The target is the glycosyl hydrolase family 98 putative carbohydrate-binding module domain-containing protein from Nocardioidaceae.

Target sequence: MKILTAGPSALLLTAALTLATPAVATTAPTTTPTTPQTASTADRATDRAAATAITIAARSTVVQRGKKVVVTGTVTSKRITKVTLQQKRSGTAWKSQATVAVRADGSFKVKDKTTTAVVRKYRVVSATGPRKKSAKVTVGVYDWQDLTKLKARTSMGWGPQKTVQVNGTAYGPAFASYNWGPTAPLIDFNVNRSCISLRARFGLSDNSDATARATISVVSDGTAVYSKSFGLTESELVTVPLSSPFRVGITSTVENPGNVTPVPNAIAVAADPEIYCTSAK

Starting minibinder sequence: MIKKFTFEDEYYKLEVELNLSSKDKDEGYYLHIKQEKKKGASYPNLSIEANDQTLEELKQVLKLAIERVPDSFKEPLKEILKWLDELEKE

The two are predicted to dock like this:
Amino acid sequence: MKILTAGPSALLLTAALTLATPAVATTAPTTTPTTPQTASTADRATDRAAATAITIAARSTVVQRGKKVVVTGTVTSKRITKVTLQQKRSGTAWKSQATVAVRADGSFKVKDKTTTAVVRKYRVVSATGPRKKSAKVTVGVYDWQDLTKLKARTSMGWGPQKTVQVNGTAYGPAFASYNWGPTAPLIDFNVNRSCISLRARFGLSDNSDATARATISVVSDGTAVYSKSFGLTESELVTVPLSSPFRVGITSTVENPGNVTPVPNAIAVAADPEIYCTSAK
Amino acid sequence: MIKKFTFEDEYYKLEVELNLSSKDKDEGYYLHIKQEKKKGASYPNLSIEANDQTLEELKQVLKLAIERVPDSFKEPLKEILKWLDELEKE
Repeated sequence: MKILTAGPSALLLTAALTLATPAVATTAPTTTPTTPQTASTADRATDRAAATAITIAARSTVVQRGKKVVVTGTVTSKRITKVTLQQKRSGTAWKSQATVAVRADGSFKVKDKTTTAVVRKYRVVSATGPRKKSAKVTVGVYDWQDLTKLKARTSMGWGPQKTVQVNGTAYGPAFASYNWGPTAPLIDFNVNRSCISLRARFGLSDNSDATARATISVVSDGTAVYSKSFGLTESELVTVPLSSPFRVGITSTVENPGNVTPVPNAIAVAADPEIYCTSAK
Repeated sequence: MIKKFTFEDEYYKLEVELNLSSKDKDEGYYLHIKQEKKKGASYPNLSIEANDQTLEELKQVLKLAIERVPDSFKEPLKEILKWLDELEKE
């Protein structure tokens, strides 16, 4: 009789709006509705004076590895006819990535194809004319990682499997629940706010009892951000947004509404589990 | 401090490892419980590994392990739990 949560859909809507990371060069970002753009006058005046010569914004501050970071902007001097995009990661020097022409109206668009899932900064410098440089913008580059390759914080009643069978289809790698009973198995990971999505096929293993059902949940810093009930042969491939957690986990609860003894054996699985993360280095 | 315990009967071998010194290095405590069955045993293997735990979290993991081990191993694990309770009272 207990109400199944519709939370995954509602959480997805909420999470999509909160991916705005702090963009430091802020003449573009009304989405930082730090709507009184009146912070420290000295700090902002220095930044604005530098930014006025060349102003930039990143089209997105969350970019998938292998896609391009897109930087747009303007110059004020007609003597600057070309600009160079530069990238810096922690512990490295600035590296030039591309040089493009400035359009007649003073605008430019320049791209950097990404090859590493690492947080980086971008700036634009003049390639001709007066020597000027923009303020910096930070972009996170993310990639999917095989969750079975990460060291778990707690591994209790879930374990890695090379292959699981769900409704006659083999999947791998996977996590499977290997303990029976009413206790909620858990596997969780310290991710230190570097990850924003988890995807997996959730369902029951074909080795489960015919009448078995389990609720499988994804937990982000103690809050369920996905929860769904599965019976034998049922599964769902889902991408679950996370709220930039310190810790993420997968848990399951065996359902026994008829209070039968023994409790039906429900073997929960997370097949092809992946997590979408960046790193500081 | 690192503590290792081994318990064994005709059908099972149970190993428990605790590392309570990792807290000093900005890491939480560690617990690993591994039970391997021998020929003829009816209980499955058990493996629980927990990193970066508070003492209270370790106790909860140990309580869950007590529920899953054969009767012959329940009292040894309860003694470890009692030892953790006494350690906390210092």

All structures and outcomes here are computed predictions about the binding interface, not measurements.

Q: Binder Q53, on strand 4, hydrogen-bonds to target T154. Does Q53M improve predicted binding?

A: No, predicted binding stays about the same. The pose shifts and M53 rests against target R153 and T154, perhaps trading the hydrogen bond for packing of similar value. The starting sequence remains the working design, the best so far, on which each round builds.

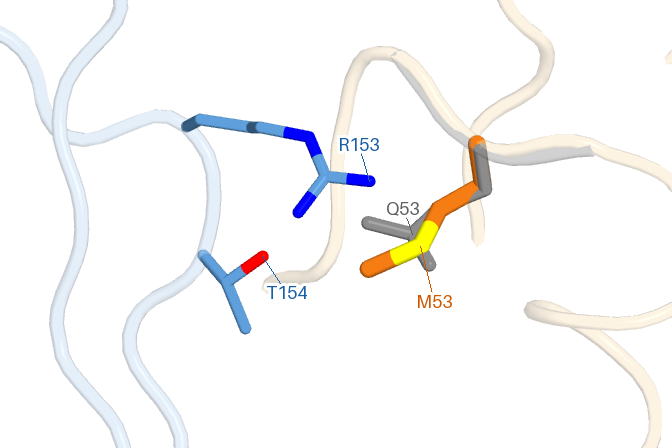
Q53M beside target R153 and T154, with the old side chain gray, the new one orange and target residues blue. These views use one predicted model apiece and draw its polar contacts as dashes; the discussion ignores those that don't recur across predictions.

Q: Binder Q53 bonds to target T154, while L64 on helix 1 lies against target M156 and T183. Give a verdict on Q53E+L64V: tighter, looser or the same?

A: Looser, as predicted, with no reliable pose. The new charge may be unsuitable, or valine too short to reach target M156, but the paired swaps cannot be judged separately.

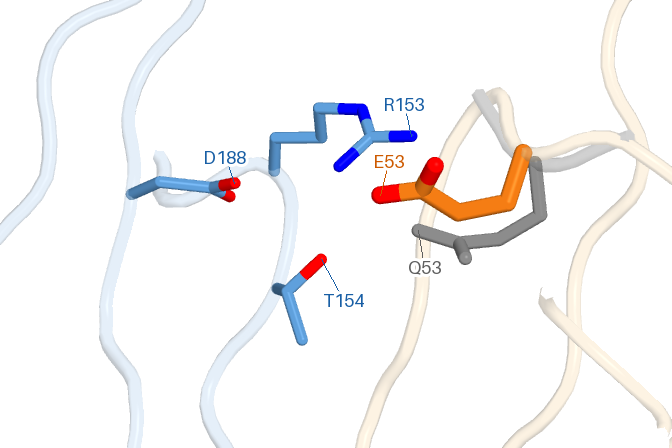
Q53E overlaid on the earlier pose, with target R153, T154 and D188.

Q: Neither binder N45, in a loop, nor V61, on helix 1, touches the target consistently. Sort N45P+V61F into a bin: stronger binder, weaker binder or no change.

A: A stronger predicted binder, in a different pose. P45 meets target Y178 and makes a backbone hydrogen bond to target W180, while F61 covers target T154 and M156. Proline may stiffen the loop and phenylalanine may fill a gap, though neither is tested alone. Both join the working design.

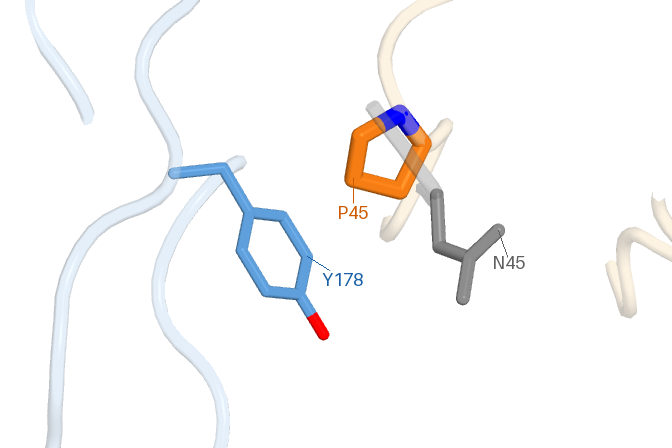
N45P beside target Y178.

Q: Binder E49, on strand 4, pairs backbone to backbone with target S155. Does E49A make the binder bind better?

A: No, it is predicted to bind worse, and no dependable pose emerges. Alanine can make the same backbone bond, so that contact does not explain the loss.

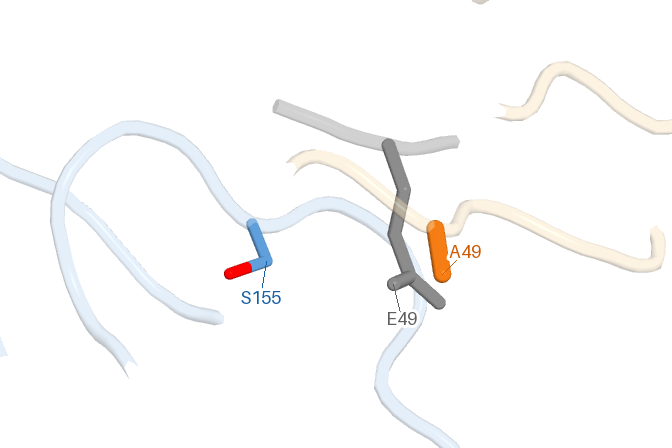
E49A overlaid on the earlier pose, with target S155.

Q: Binder E57, on helix 1, only grazes target R153 in the working design. What is the verdict on E57Y: tighter, looser or the same?

A: Far looser in the prediction, with the binder's placement uncertain. E57 forms a salt bridge with target R153 in the starting design, so its negative charge may matter even when direct contact is slight.

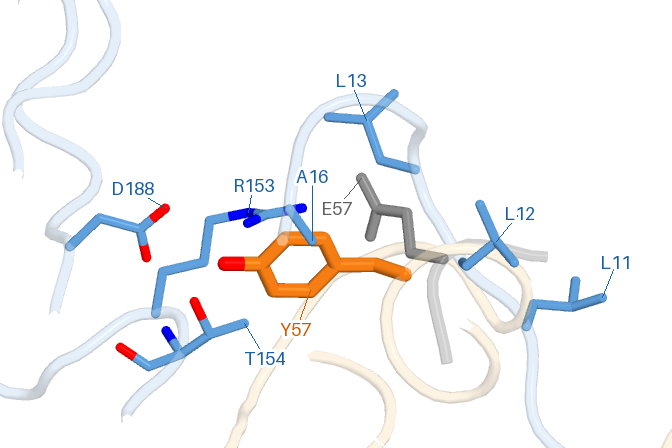
E57Y overlaid on the earlier pose, with target residues including R153, T154 and D188.

Q: Binder S72, on helix 2, has no lasting target contact. Where does S72P belong: stronger, weaker or no change?

A: No change in predicted binding. The pose shifts, but proline makes no regular contact either, which probably explains the indifference. The working design keeps S72.

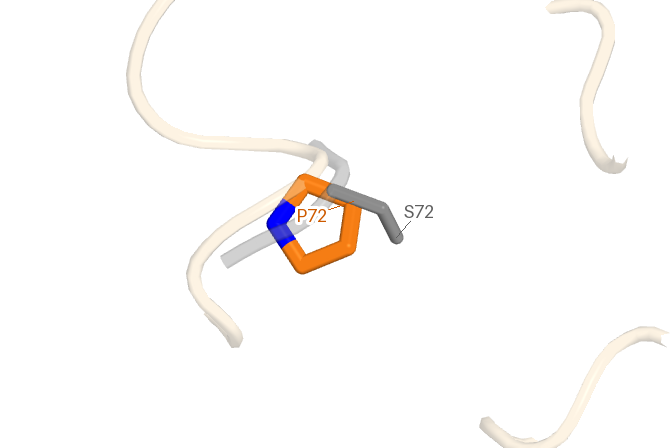
S72P, with no target residue near enough to draw.

Q: Binder K3, on strand 1, makes no consistent contact. R68, on helix 1, lies against target M156 and T183 and hydrogen-bonds to the backbone of target A184. Does K3E+R68Y help binding?

A: No, predicted binding is far worse, without a trustworthy pose. Losing arginine's reach and hydrogen bonding is a plausible cause, although this round cannot exclude an effect of K3E.

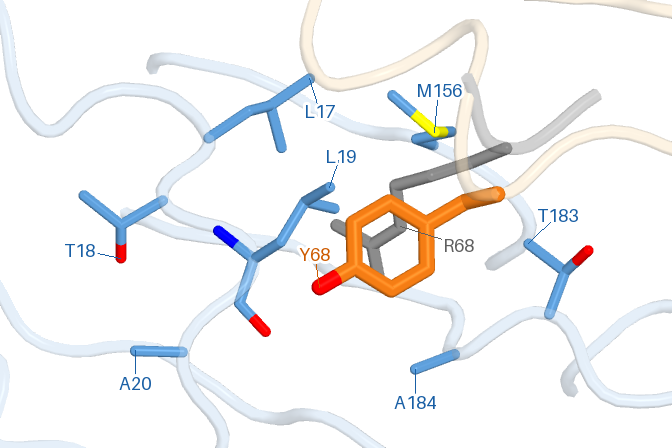
R68Y overlaid on the earlier pose, with target residues including M156, T183 and A184.

Q: Binder F5, on strand 1, and Q60, on helix 1, both lack stable target contacts. Give a verdict on F5H+Q60R: tighter, looser or the same?

A: Much looser, by prediction, and the pose is unresolved. The contacts offer no explanation. Histidine might disturb the binder's own packing, or the added positive charge might be unfavorable.

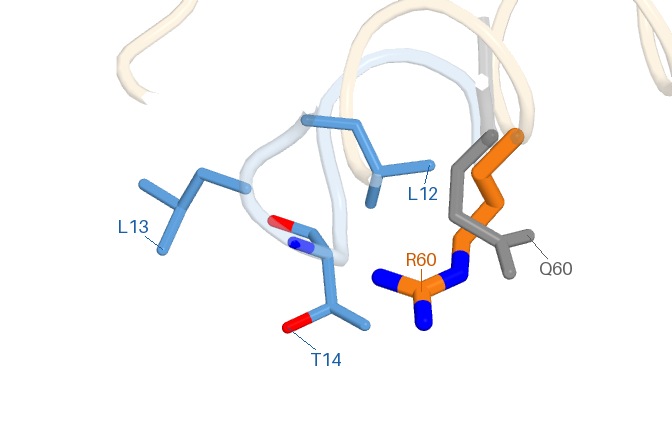
Q60R overlaid on the earlier pose, with target L12, L13 and T14.

Q: Binder F5 has no regular partner on the target. Sort F5L alone: stronger, weaker or no change.

A: A weaker predicted binder, with no reliable placement. Leucine is still hydrophobic, so the binder's fold may need the large phenyl ring, an inference that also fits the round containing F5H.

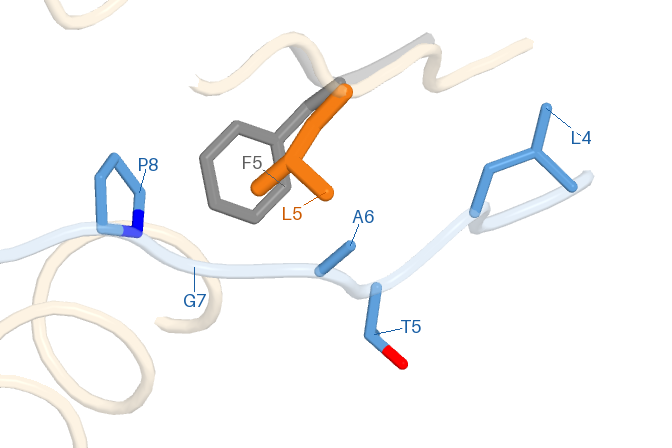
F5L overlaid on the earlier pose, with target L4, T5, A6, G7 and P8.

Q: Binder Q53, on strand 4, now just brushes target R153 and T154. Does Q53L make binding better?

A: Yes, predicted binding goes up, and L53 enters the working design. The pose shifts and leucine settles against target R153 and T154. Methionine reaches the same residues without a gain, so the difference may lie in leucine's branched shape or in the pose adopted since N45P+V61F.

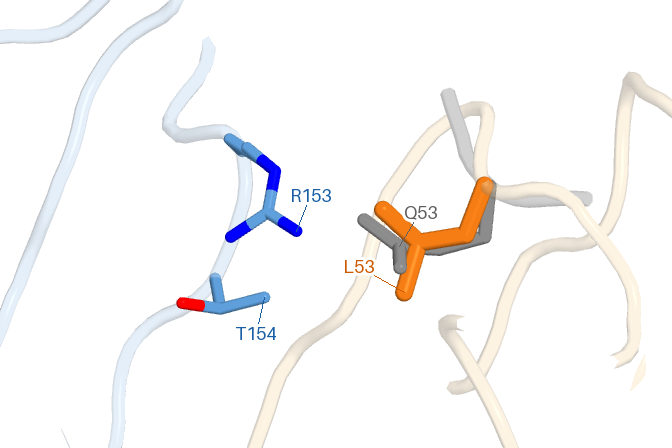
Q53L beside target R153 and T154.

Q: Binder S47, in the loop before strand 4, touches target Y178. Is binding with S47F tighter, looser or the same?

A: Tighter, as modelled, and the swap is kept. In a shifted pose, F47 spreads over target G157, W158, G159 and Y178 and pairs with the backbone of G157. Binder R68 also gains a backbone hydrogen bond to target T183. Glycines leave the target's backbone exposed, probably offering a flat bed for the ring.

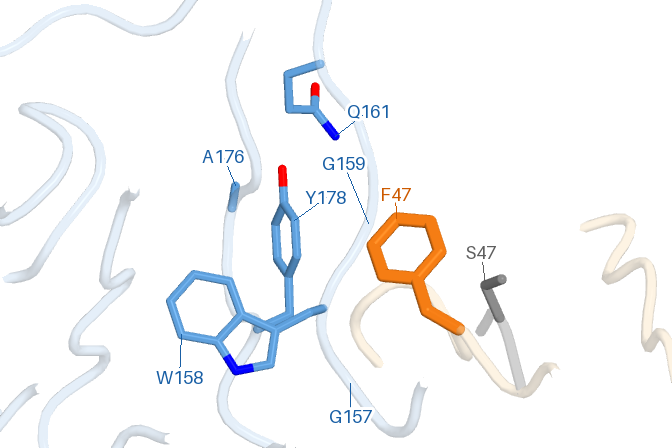
S47F with target G157, W158, G159, Q161, A176 and Y178.

Q: Binder L46, in the same loop, leans on target W180. Which bin takes L46I: stronger, weaker or no change?

A: A far weaker predicted binder. I46 still touches target W180, but the pose shifts: binder F47 loses its packing against target G157, and binder R68 loses its hydrogen bonds to target T183 and A184. Isoleucine branches closer to the backbone, which may distort the loop.

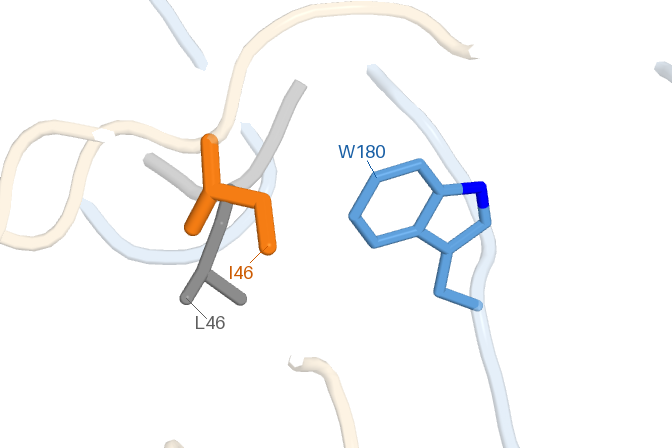
L46I beside target W180.

Q: Binder R68, on helix 1, rests on target M156 and T183 and hydrogen-bonds to target T183 and A184. Does R68L improve binding?

A: No, computed binding is far worse, and no convincing pose forms. Leucine is shorter and its side chain cannot bond to the backbone of target A184. A need for a long hydrogen-bond donor would fit both this and the round containing R68Y.

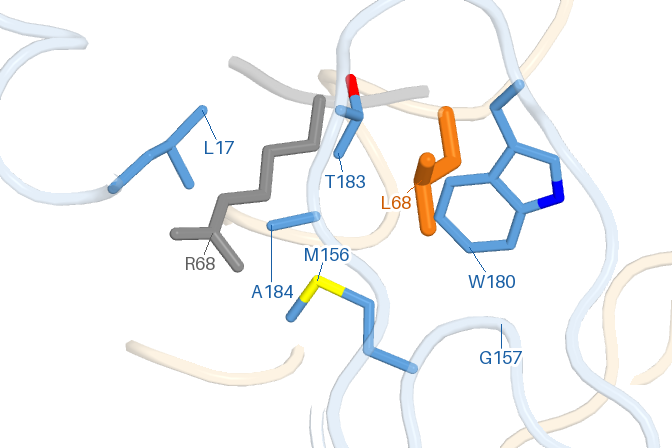
R68L overlaid on the earlier pose, with target residues including M156, W180, T183 and A184.

Q: Binder E57 forms a salt bridge with target R153 in the current working design. Give a verdict on E57I: tighter, looser or the same?

A: Far looser in the prediction, with the pose in doubt. Isoleucine and tyrosine differ in shape, yet both remove the charge and both cost heavily, suggesting that this position needs its acid.

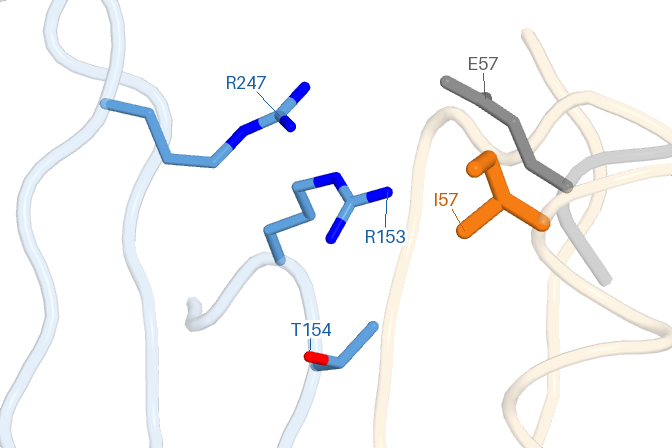
E57I overlaid on the earlier pose, with target R153, T154 and R247.

Q: Binder loop residue P45 touches target Y178 and bonds through its backbone to target W180, while L64 on helix 1 contacts target M156. Sort P45L+L64Y: stronger, weaker or no change.

A: A weaker predicted binder. L45 retains proline's contacts, and Y64 reaches target L186 as well as M156. However, the pose shifts, costing binder F47 its packing against target G157 and binder R68 its bond to target A184. A floppier loop or a bulkier helix face could be responsible.

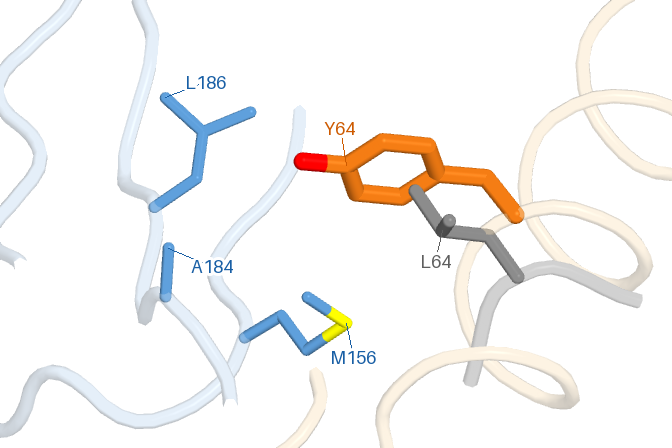
L64Y with target M156, A184 and L186.

Q: Binder P44, in the loop, sits against target Y178. Does P44L make the binder bind better?

A: Yes, predicted binding goes up, and the swap is kept, although L44 holds no consistent target contact. As the pose shifts, binder Y43 meets target Y178. Binder L46 leaves target W180 and takes over backbone pairing with target G157 from binder F47, whose backbone now bonds to target S155. Removing proline's constraint probably lets the loop realign.

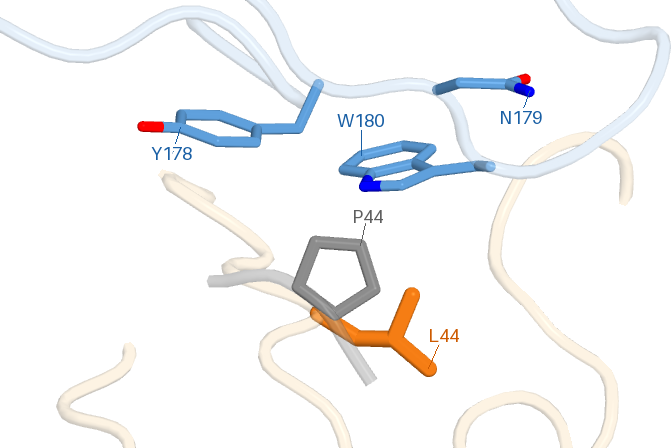
P44L with target Y178, N179 and W180.

The best design overall carries P44L+N45P+S47F+Q53L+V61F. It is predicted to bind far better than the start, with a confidently modelled interface.

Final sequence: MIKKFTFEDEYYKLEVELNLSSKDKDEGYYLHIKQEKKKGASYLPLFIEANDLTLEELKQFLKLAIERVPDSFKEPLKEILKWLDELEKE

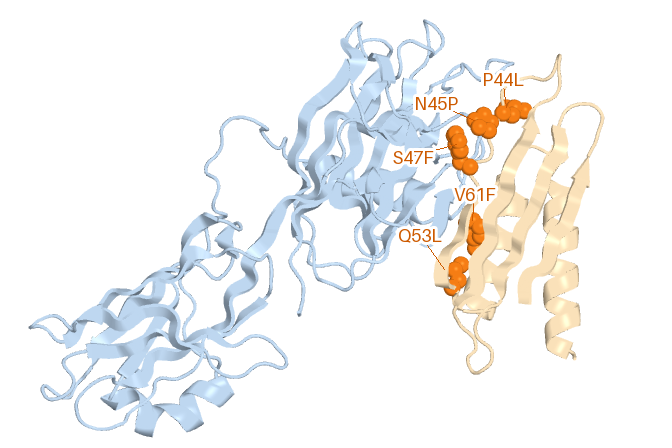
The final complex, with the target pale blue, the binder pale orange and side chains changed from the start as orange spheres.

The predictions favor a binder that runs its backbone along target R153 to G157, here through hydrogen bonds from binder L46, F47, E49 and N51. Around that pairing they favor hydrophobic cover: binder I48, F61, L64 and A65 surround target M156, binder L53 lies on target R153 and T154, and an aromatic ring at binder position 47 spans target G157 to G159 and Y178. Binder Y43 and P45 also meet target Y178, while binder V69 and P70 meet target W180.

They also favor arginine at binder position 68, reaching the backbone of target A184, and glutamate at 57, although its salt bridge is not among the final contacts. In the binder's loop, leucine is preferred to proline at 44 and to isoleucine at 46. The swaps to avoid are those that strip the charge from E57 or R68, trim E49 to alanine or shrink F5. L64 is best retained too, though valine and tyrosine there are tested only alongside other swaps.